Side-chain substitutions in a minibinder against a histidine triad protein

The target was a histidine triad nucleotide-binding protein from Chloroflexota, or possibly one domain of it: MNTTKVSCIFCQILFEQSADMFLFKNDYCFAIRDINPVAKVHFLVIPNKHLTYLEEWDESSLNIIGKMVDVARKLADSEGIIDTGYRLSINQREDAGQMVDHLHLHVYGGEKLRRM

The starting binder had 76 residues: GLPEYEYKPFFLNGKLYLIIMPVEDGRLISKPFEVKVHDNNLSDKEIFEVAEEVIREDLGVKESFKLRKYYNPFFQ

A model of the two together, with the target as the first chain:
């Protein structure tokens, strides 16, 4: 067994830049599919900049959230879930179950989701 | 009680990462330890064994400990 410690899984993924990993990538965010999804379609939209919490956003970063949501919408369209519906969530801090200290937007659908 | 850990595999396009989470009563009690696993063709049992080895070797835990796979009721 051979492992290497990483400081942030999402930063490491971005650094490695394997073309096969990205559903989308540009100068401010990238998107990856999780093969252990919670719904038939489940992907993450992740800012390139390592920001852990929403409170870390300043005016220079503020518009990135809106751009990430637009990326999510376009990818939901290409995944075929725009008309049937999809959910967006950001899990922040312990009560929300955040396990990776790099902000990420969950996008999921493709089946009936449990009601909130 | 024994030290408790949860692990979460994170599969991304042929690459495997693990998050090792020290927990108490299901709550995170210290910073997770994140690793890239270079062998990406592992069974669920083998992934559990990798998590055990990381705890032993990388975190230096010599005593017995509890380890289980993370169950996510709310997503990560």
């Amino acid at each position: 067994m051979n492992t290497t410690k990483v400081s942030c899984i999402f930063c490491q993924i971005l650094f490695e830049q394997s073309a096969d990993m990205f559903l989308f990538k540009n100068d401010y965010c990238f998107a990856i599919r999780d093969i252990n999804p919670v719904a038939k379609v489940h992907f993450l939209v992740i800012p390139n900049k390592h920001l852990t919490y929403l409170e870390e956003w300043d005016e220079s970063s503020l518009n990135i959230i809106g751009k990430m949501v637009d990326v999510a919408r376009k990818l939901a369209d290409s995944e075929g879930i725009i008309d049937t519906g999809y959910r967006l969530s950001i899990n922040q801090r312990e009560d929300a179950g955040q396990m990776v200290d790099h902000l990420h937007l969950h996008v999921y659908g493709g089946e009936k989701l449990r009601r909130m | 009680g024994l030290p408790e850990y949860e692990y979460k595999p994170f599969f991304l396009n042929g690459k495997l990462y693990l998050i090792i989470m020290p927990v108490e009563d299901g709550r995170l009690i210290s910073k997770p330890f994140e690793v890239k696993v270079h062998d990406n063709n592992l069974s669920d049992k083998e992934i559990f064994e990798v998590a055990e080895e990381v705890i032993r070797e990388d975190l230096g835990v010599k005593e017995s400990f509890k380890l289980r796979k993370y169950y996510n009721p709310f997503f990560q």

At the starting site, the binder's third strand paired with the target's N-terminal segment through backbone hydrogen bonds to T4 and V6. The binder's first two strands covered a hydrophobic patch that included target I9, I13 and I35. All structures and binding effects here were computed, not measured, and may be mistaken. Each design was compared with the parent sequence, meaning the best design up to that point.

1. E34→I brought a large predicted improvement in binding and was carried forward. In the binder's third strand, glutamate had lain against target I9 and hydrogen-bonded to its backbone. Isoleucine gave up that bond, kept the backbone pairing with target V6, and packed against both V6 and I9. A branched hydrocarbon probably suited these nonpolar neighbours better than a charge, although the binder also shifted position.

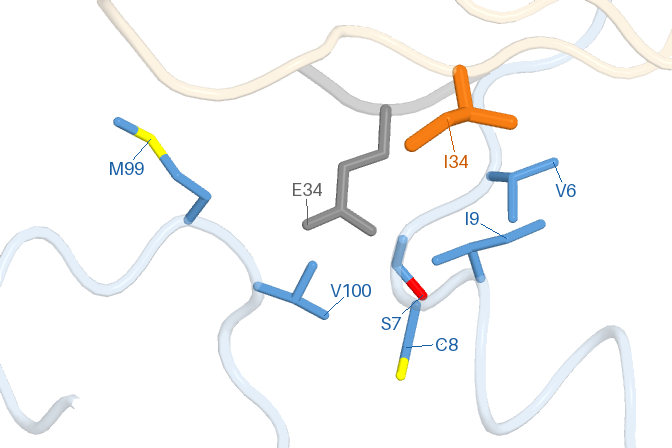
E34→I is shown with the old side chain in gray, the new one in orange, and target residues including V6, I9 and M99 in blue. These views use one predicted model apiece and draw its polar contacts as dashes; the text counts only contacts that most of the models share.

2. Y17→F + H38→N + Y70→K seemed not to matter for predicted binding, so the parent sequence stayed. Without its hydroxyl, binder residue 17 still touched target Q12 and E16 but no longer hydrogen-bonded to them. Binder N38 kept the backbone pairing with target N2, while K70 lost the tyrosine's bond to the target I35 backbone. The lost bonds were apparently dispensable or compensated.

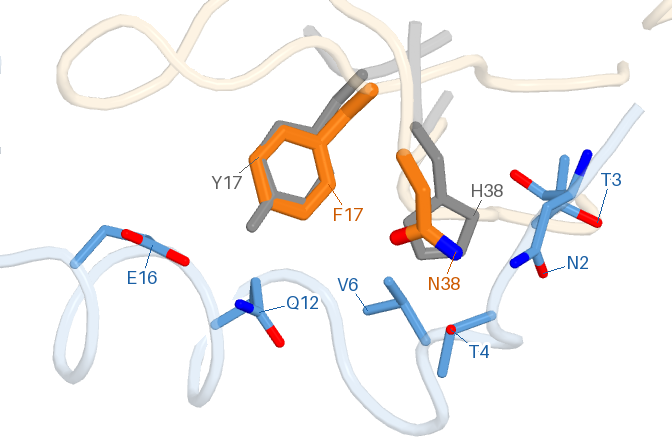
H38→N and Y17→F are shown with target N2, T3, T4, V6, Q12 and E16.

3. The binder with F33→Y + K36→L + N72→G was predicted to outbind the parent sequence and replaced it. In the third strand, Y33 still lay against target K5, and L36 kept the backbone bond to target T4. Loop residue 72 lost its packing against target P37. The binder shifted, bringing its F10 onto target I35 and its N13 into a hydrogen bond with target S18. No single substitution could be credited.

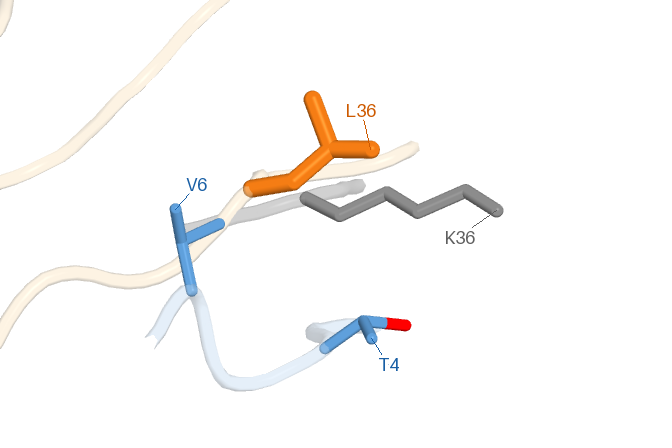
K36→L is shown beside target T4 and V6.

4. Swapped into the parent sequence, N13→L + V35→A + L36→A impaired modelled binding and was dropped. Binder loop residue 13 traded its hydrogen bond to target S18 for packing against target S18 and M21. Binder A35 only grazed target T3 and T4, where valine had packed, while A36 preserved the backbone pairing. Either the lost bond or the smaller strand side chains could have contributed.

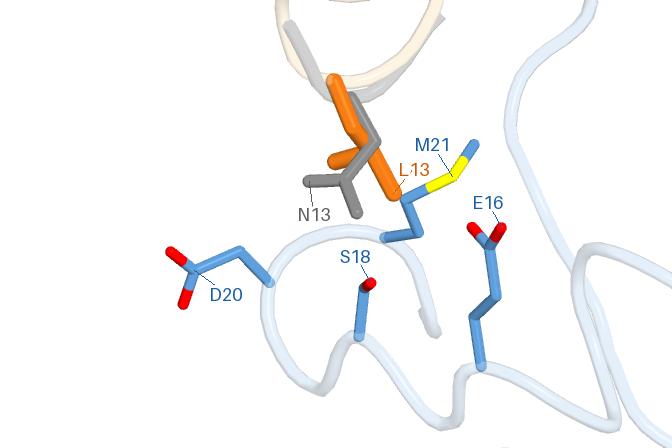
N13→L is shown with target E16, S18, D20 and M21.

5. In terms of predicted binding, I34→A made the binder inferior to the parent sequence. Alanine retained the backbone bond to target V6 but no longer packed against it. This suggested that position 34 needed nonpolar bulk as well as the absence of a charge.

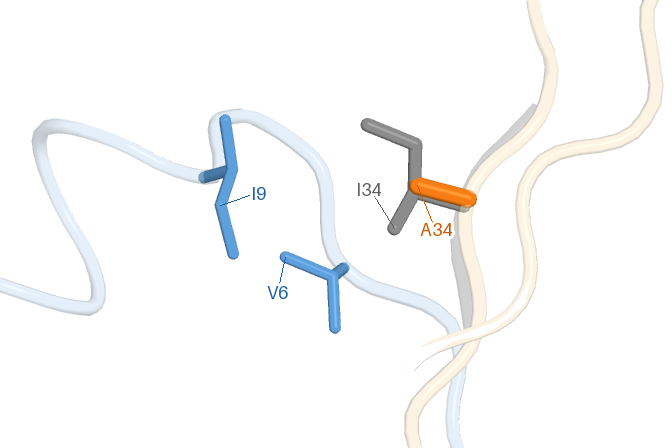
I34→A is shown beside target V6 and I9.

6. F10→R + Y17→F + D58→E was a large predicted setback. Binder F10 had covered target I9 and I35, binder Y17 had hydrogen-bonded to target E16, and helix residue D58 had only skimmed target M1. The variant could not be placed reliably, so its new contacts were unknown. Putting a charged arginine on the hydrophobic patch was one plausible cause.

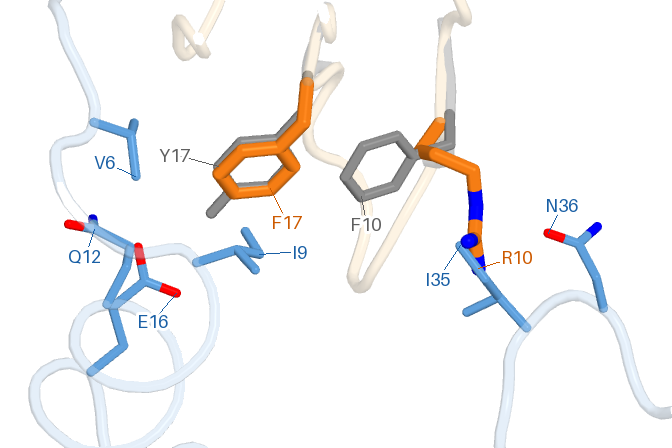
Y17→F and F10→R are shown with the variant laid onto the earlier design's pose, near target V6, I9, E16 and I35.

7. G72→A seemed to hurt predicted binding. Glycine and alanine alike made only marginal contact with target N36, but nearby binder F75 lost its packing against target I9. The binder's loop may have needed glycine's backbone freedom, since the direct contacts did not explain the result.

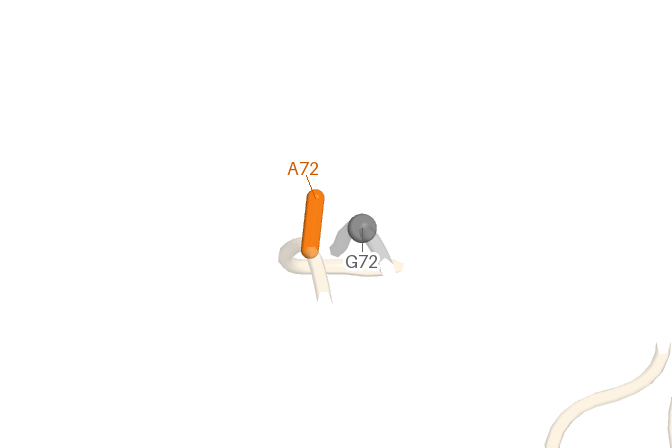
G72→A is shown with no target residue close enough to be drawn.

8. The binder with P73→Y was predicted to underperform the parent sequence. Tyrosine kept proline's contact with target N36 and also reached target V38, yet binder F75 again lost touch with target I9. Proline's rigid ring may have shaped this loop in a way that extra contact could not replace.

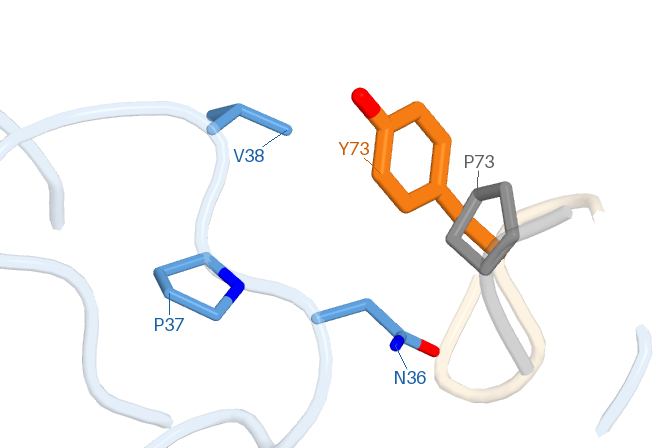
P73→Y is shown with target N36, P37 and V38.

9. Introduced into the parent sequence, L12→F + L36→R + F75→W left computed binding about the same and was not kept. On the first strand, F12 left target I9 and reached target I32 and I35, while binder R36 maintained the strand pairing. Like phenylalanine, binder W75 sat against target F10, D34, I35 and L44, with its backbone bonded to target H104 and H106. This largely nonpolar pocket appeared to accept a bigger ring.

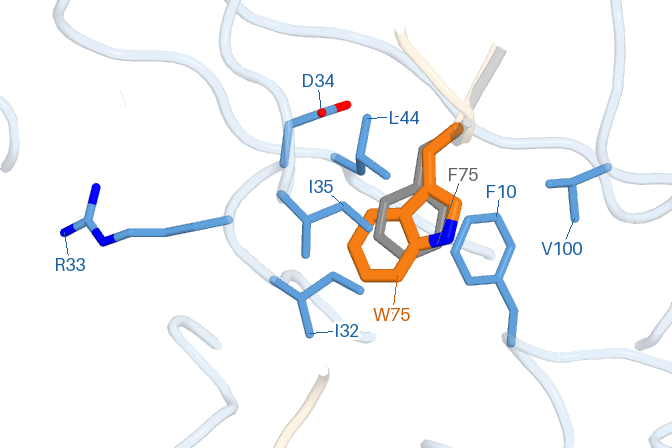
F75→W is shown among target residues including F10, I32, D34, I35 and L44.

10. For expected binding, V35→F + H38→S + Q76→I made the binder far inferior to the parent sequence. Binder F35 touched target T3 and K5 instead of T3 and T4, and S38 lost the histidine's bond to T4. The binder shifted, and its last residue gave up backbone bonds to target M99 and V100 to lie against target F10, I35 and L44. Isoleucine may have competed for the pocket used by binder F75, or the ring at 35 may have crowded the paired strands.

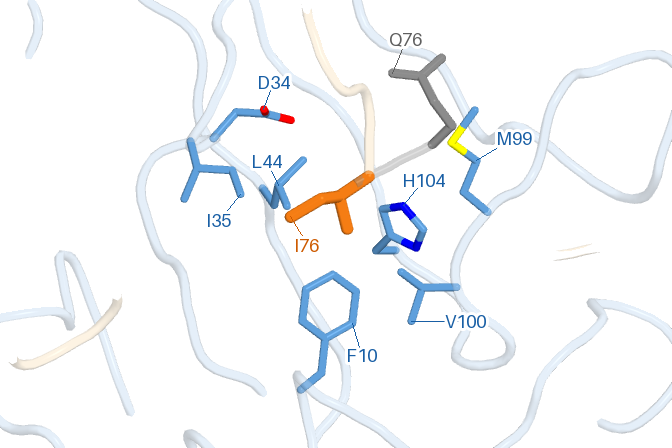
Q76→I is shown with target residues including F10, I35, L44, M99 and V100.

11. F75→R amounted to a predicted setback. Phenylalanine had nestled among target I9, F10, I35 and L44, with backbone bonds to target H104 and H106. Arginine found no stable contact, and the binder moved. Its charge was probably a poor match for the pocket's hydrophobic lining.

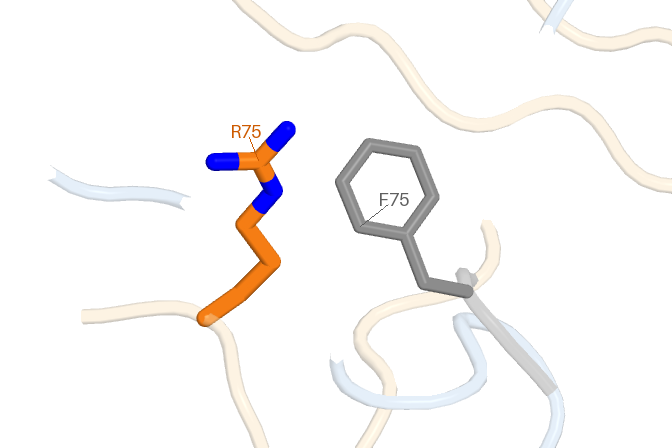
F75→R is shown with the old binder laid onto the new pose and no target residue near enough to be drawn.

12. V54→L appeared to make no difference to modelled binding and was not retained. Valine in the binder's helix had rested on target M1, whereas leucine only brushed target T3. Contact with the very tip of the target chain presumably contributed little here.

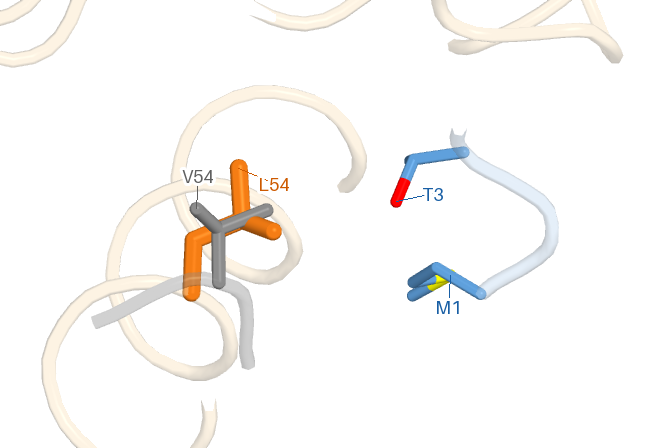
V54→L is shown with target M1 and T3.

13. The binder with F10→T was predicted to match the parent sequence, which stayed in place. Threonine on the first strand kept the contact with target I35 but lost that with target I9. An aromatic ring therefore seemed unnecessary, though new packing elsewhere, such as binder I19 on target M99, may have compensated.

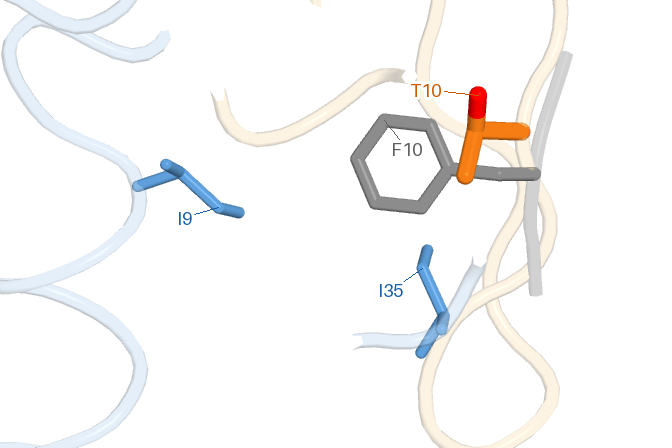
F10→T is shown beside target I9 and I35.

14. Swapped into the parent sequence, F74→V boosted predicted binding and was carried forward. Valine kept the backbone bond to target N36 but lost the ring's packing against target M99 and V100. Elsewhere, binder R27 gained a salt bridge to target D95, and binder Y17 lost its bond to target E16. The smaller residue may have let the loop settle more comfortably, but its own contacts did not explain the gain.

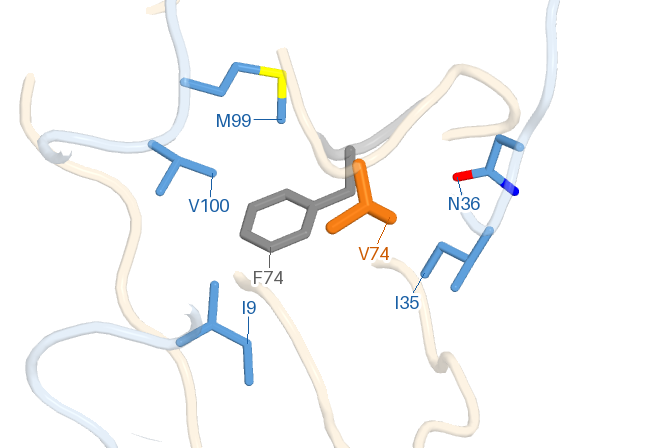
F74→V is shown with target I9, I35, N36, M99 and V100.

15. In terms of computed binding, H38→S put the binder on par with the parent sequence, and it was not adopted. Serine lost the contacts with target T3 and T4, but kept the backbone pairing with target N2 and added a bond to that residue's backbone. This tolerance pointed to V35→F or Q76→I as the likelier source of the loss in design 10.

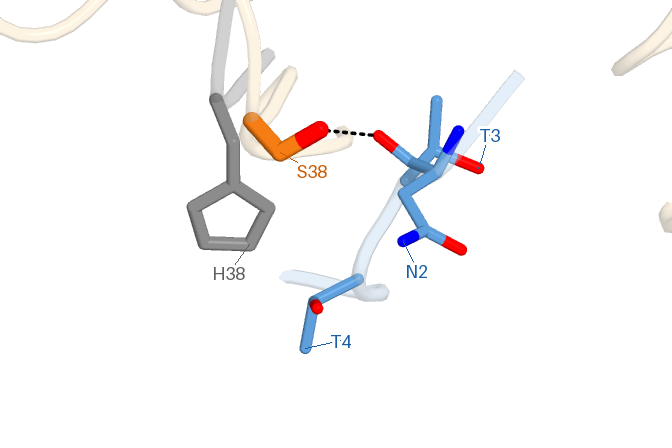
H38→S is shown beside target N2, T3 and T4.

16. F75→R, now made next to binder V74, was a large predicted setback. Arginine again held no lasting contact, forfeiting both the hydrophobic packing and the backbone bonds to target H104 and H106. As the binder shifted, its F10 left target I35 and its L12 left target I9. The ring at 75 thus appeared to help position the wider interface.

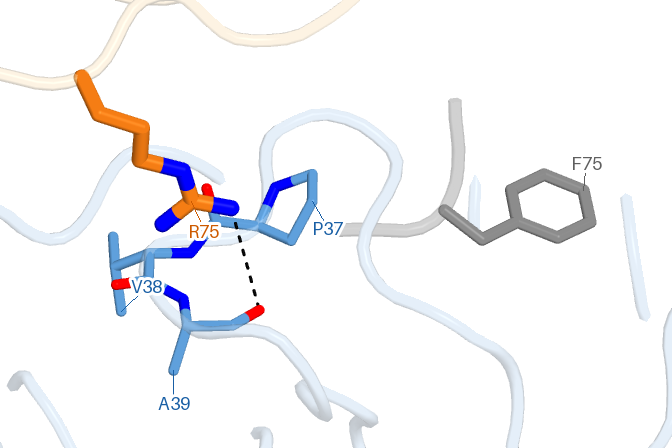
F75→R is shown with the old binder laid onto the new pose, near target P37, V38 and A39.

17. V35→K + D58→E + Y70→F seemed to hurt predicted binding badly. Binder K35 kept valine's contacts with target T3 and T4, hydrogen-bonded to T3 and reached target K5. Binder E58 packed against target M1, F70 stayed on target M99, and binder P73 lost contact with target N36. Repulsion between the lysines was possible, but the contacts gave no clear explanation, and D58→E had also been part of design 6.

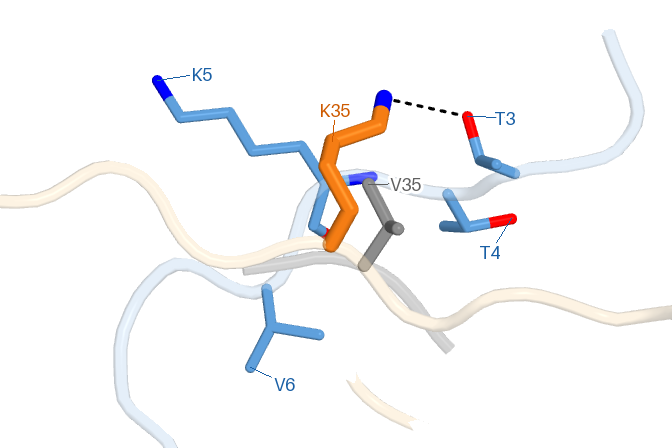
V35→K is shown with target T3, T4, K5 and V6.

The best of the series was design 14, which carried F33→Y + E34→I + K36→L + N72→G + F74→V and was predicted to bind far better than the start, with a confidently modelled interface.

Its sequence was: GLPEYEYKPFFLNGKLYLIIMPVEDGRLISKPYIVLVHDNNLSDKEIFEVAEEVIREDLGVKESFKLRKYYGPVFQ

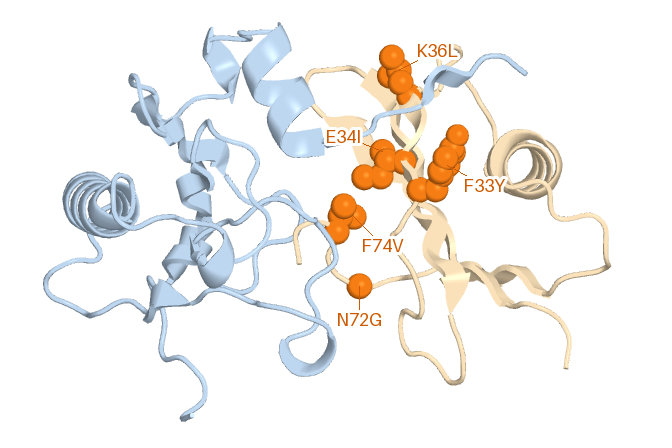
The whole final complex is shown with the target in pale blue, the binder in pale orange, and side chains that differ from the start as orange spheres.

The predictions favored a binder that held this target in two places. One was a strand paired with the target's N-terminal segment, with a branched hydrophobic side chain at binder position 34 against target V6 and I9. Valine was the safest choice at binder position 35, since every design replacing it fared worse, although always alongside other substitutions. Binder positions 36 and 38 paired through their backbones and accepted more variety.

The other was the binder's C-terminal loop, which placed an aromatic residue at 75 against target F10, I35 and L44, with backbone bonds to target H104 and H106. Around it, the predictions favored binder G72, P73 and V74, with Q76 bonded to the backbone of target M99 and V100. They disfavored glutamate or alanine at 34, arginine at 75, and larger side chains at 72 to 74, even where those reached more of the target.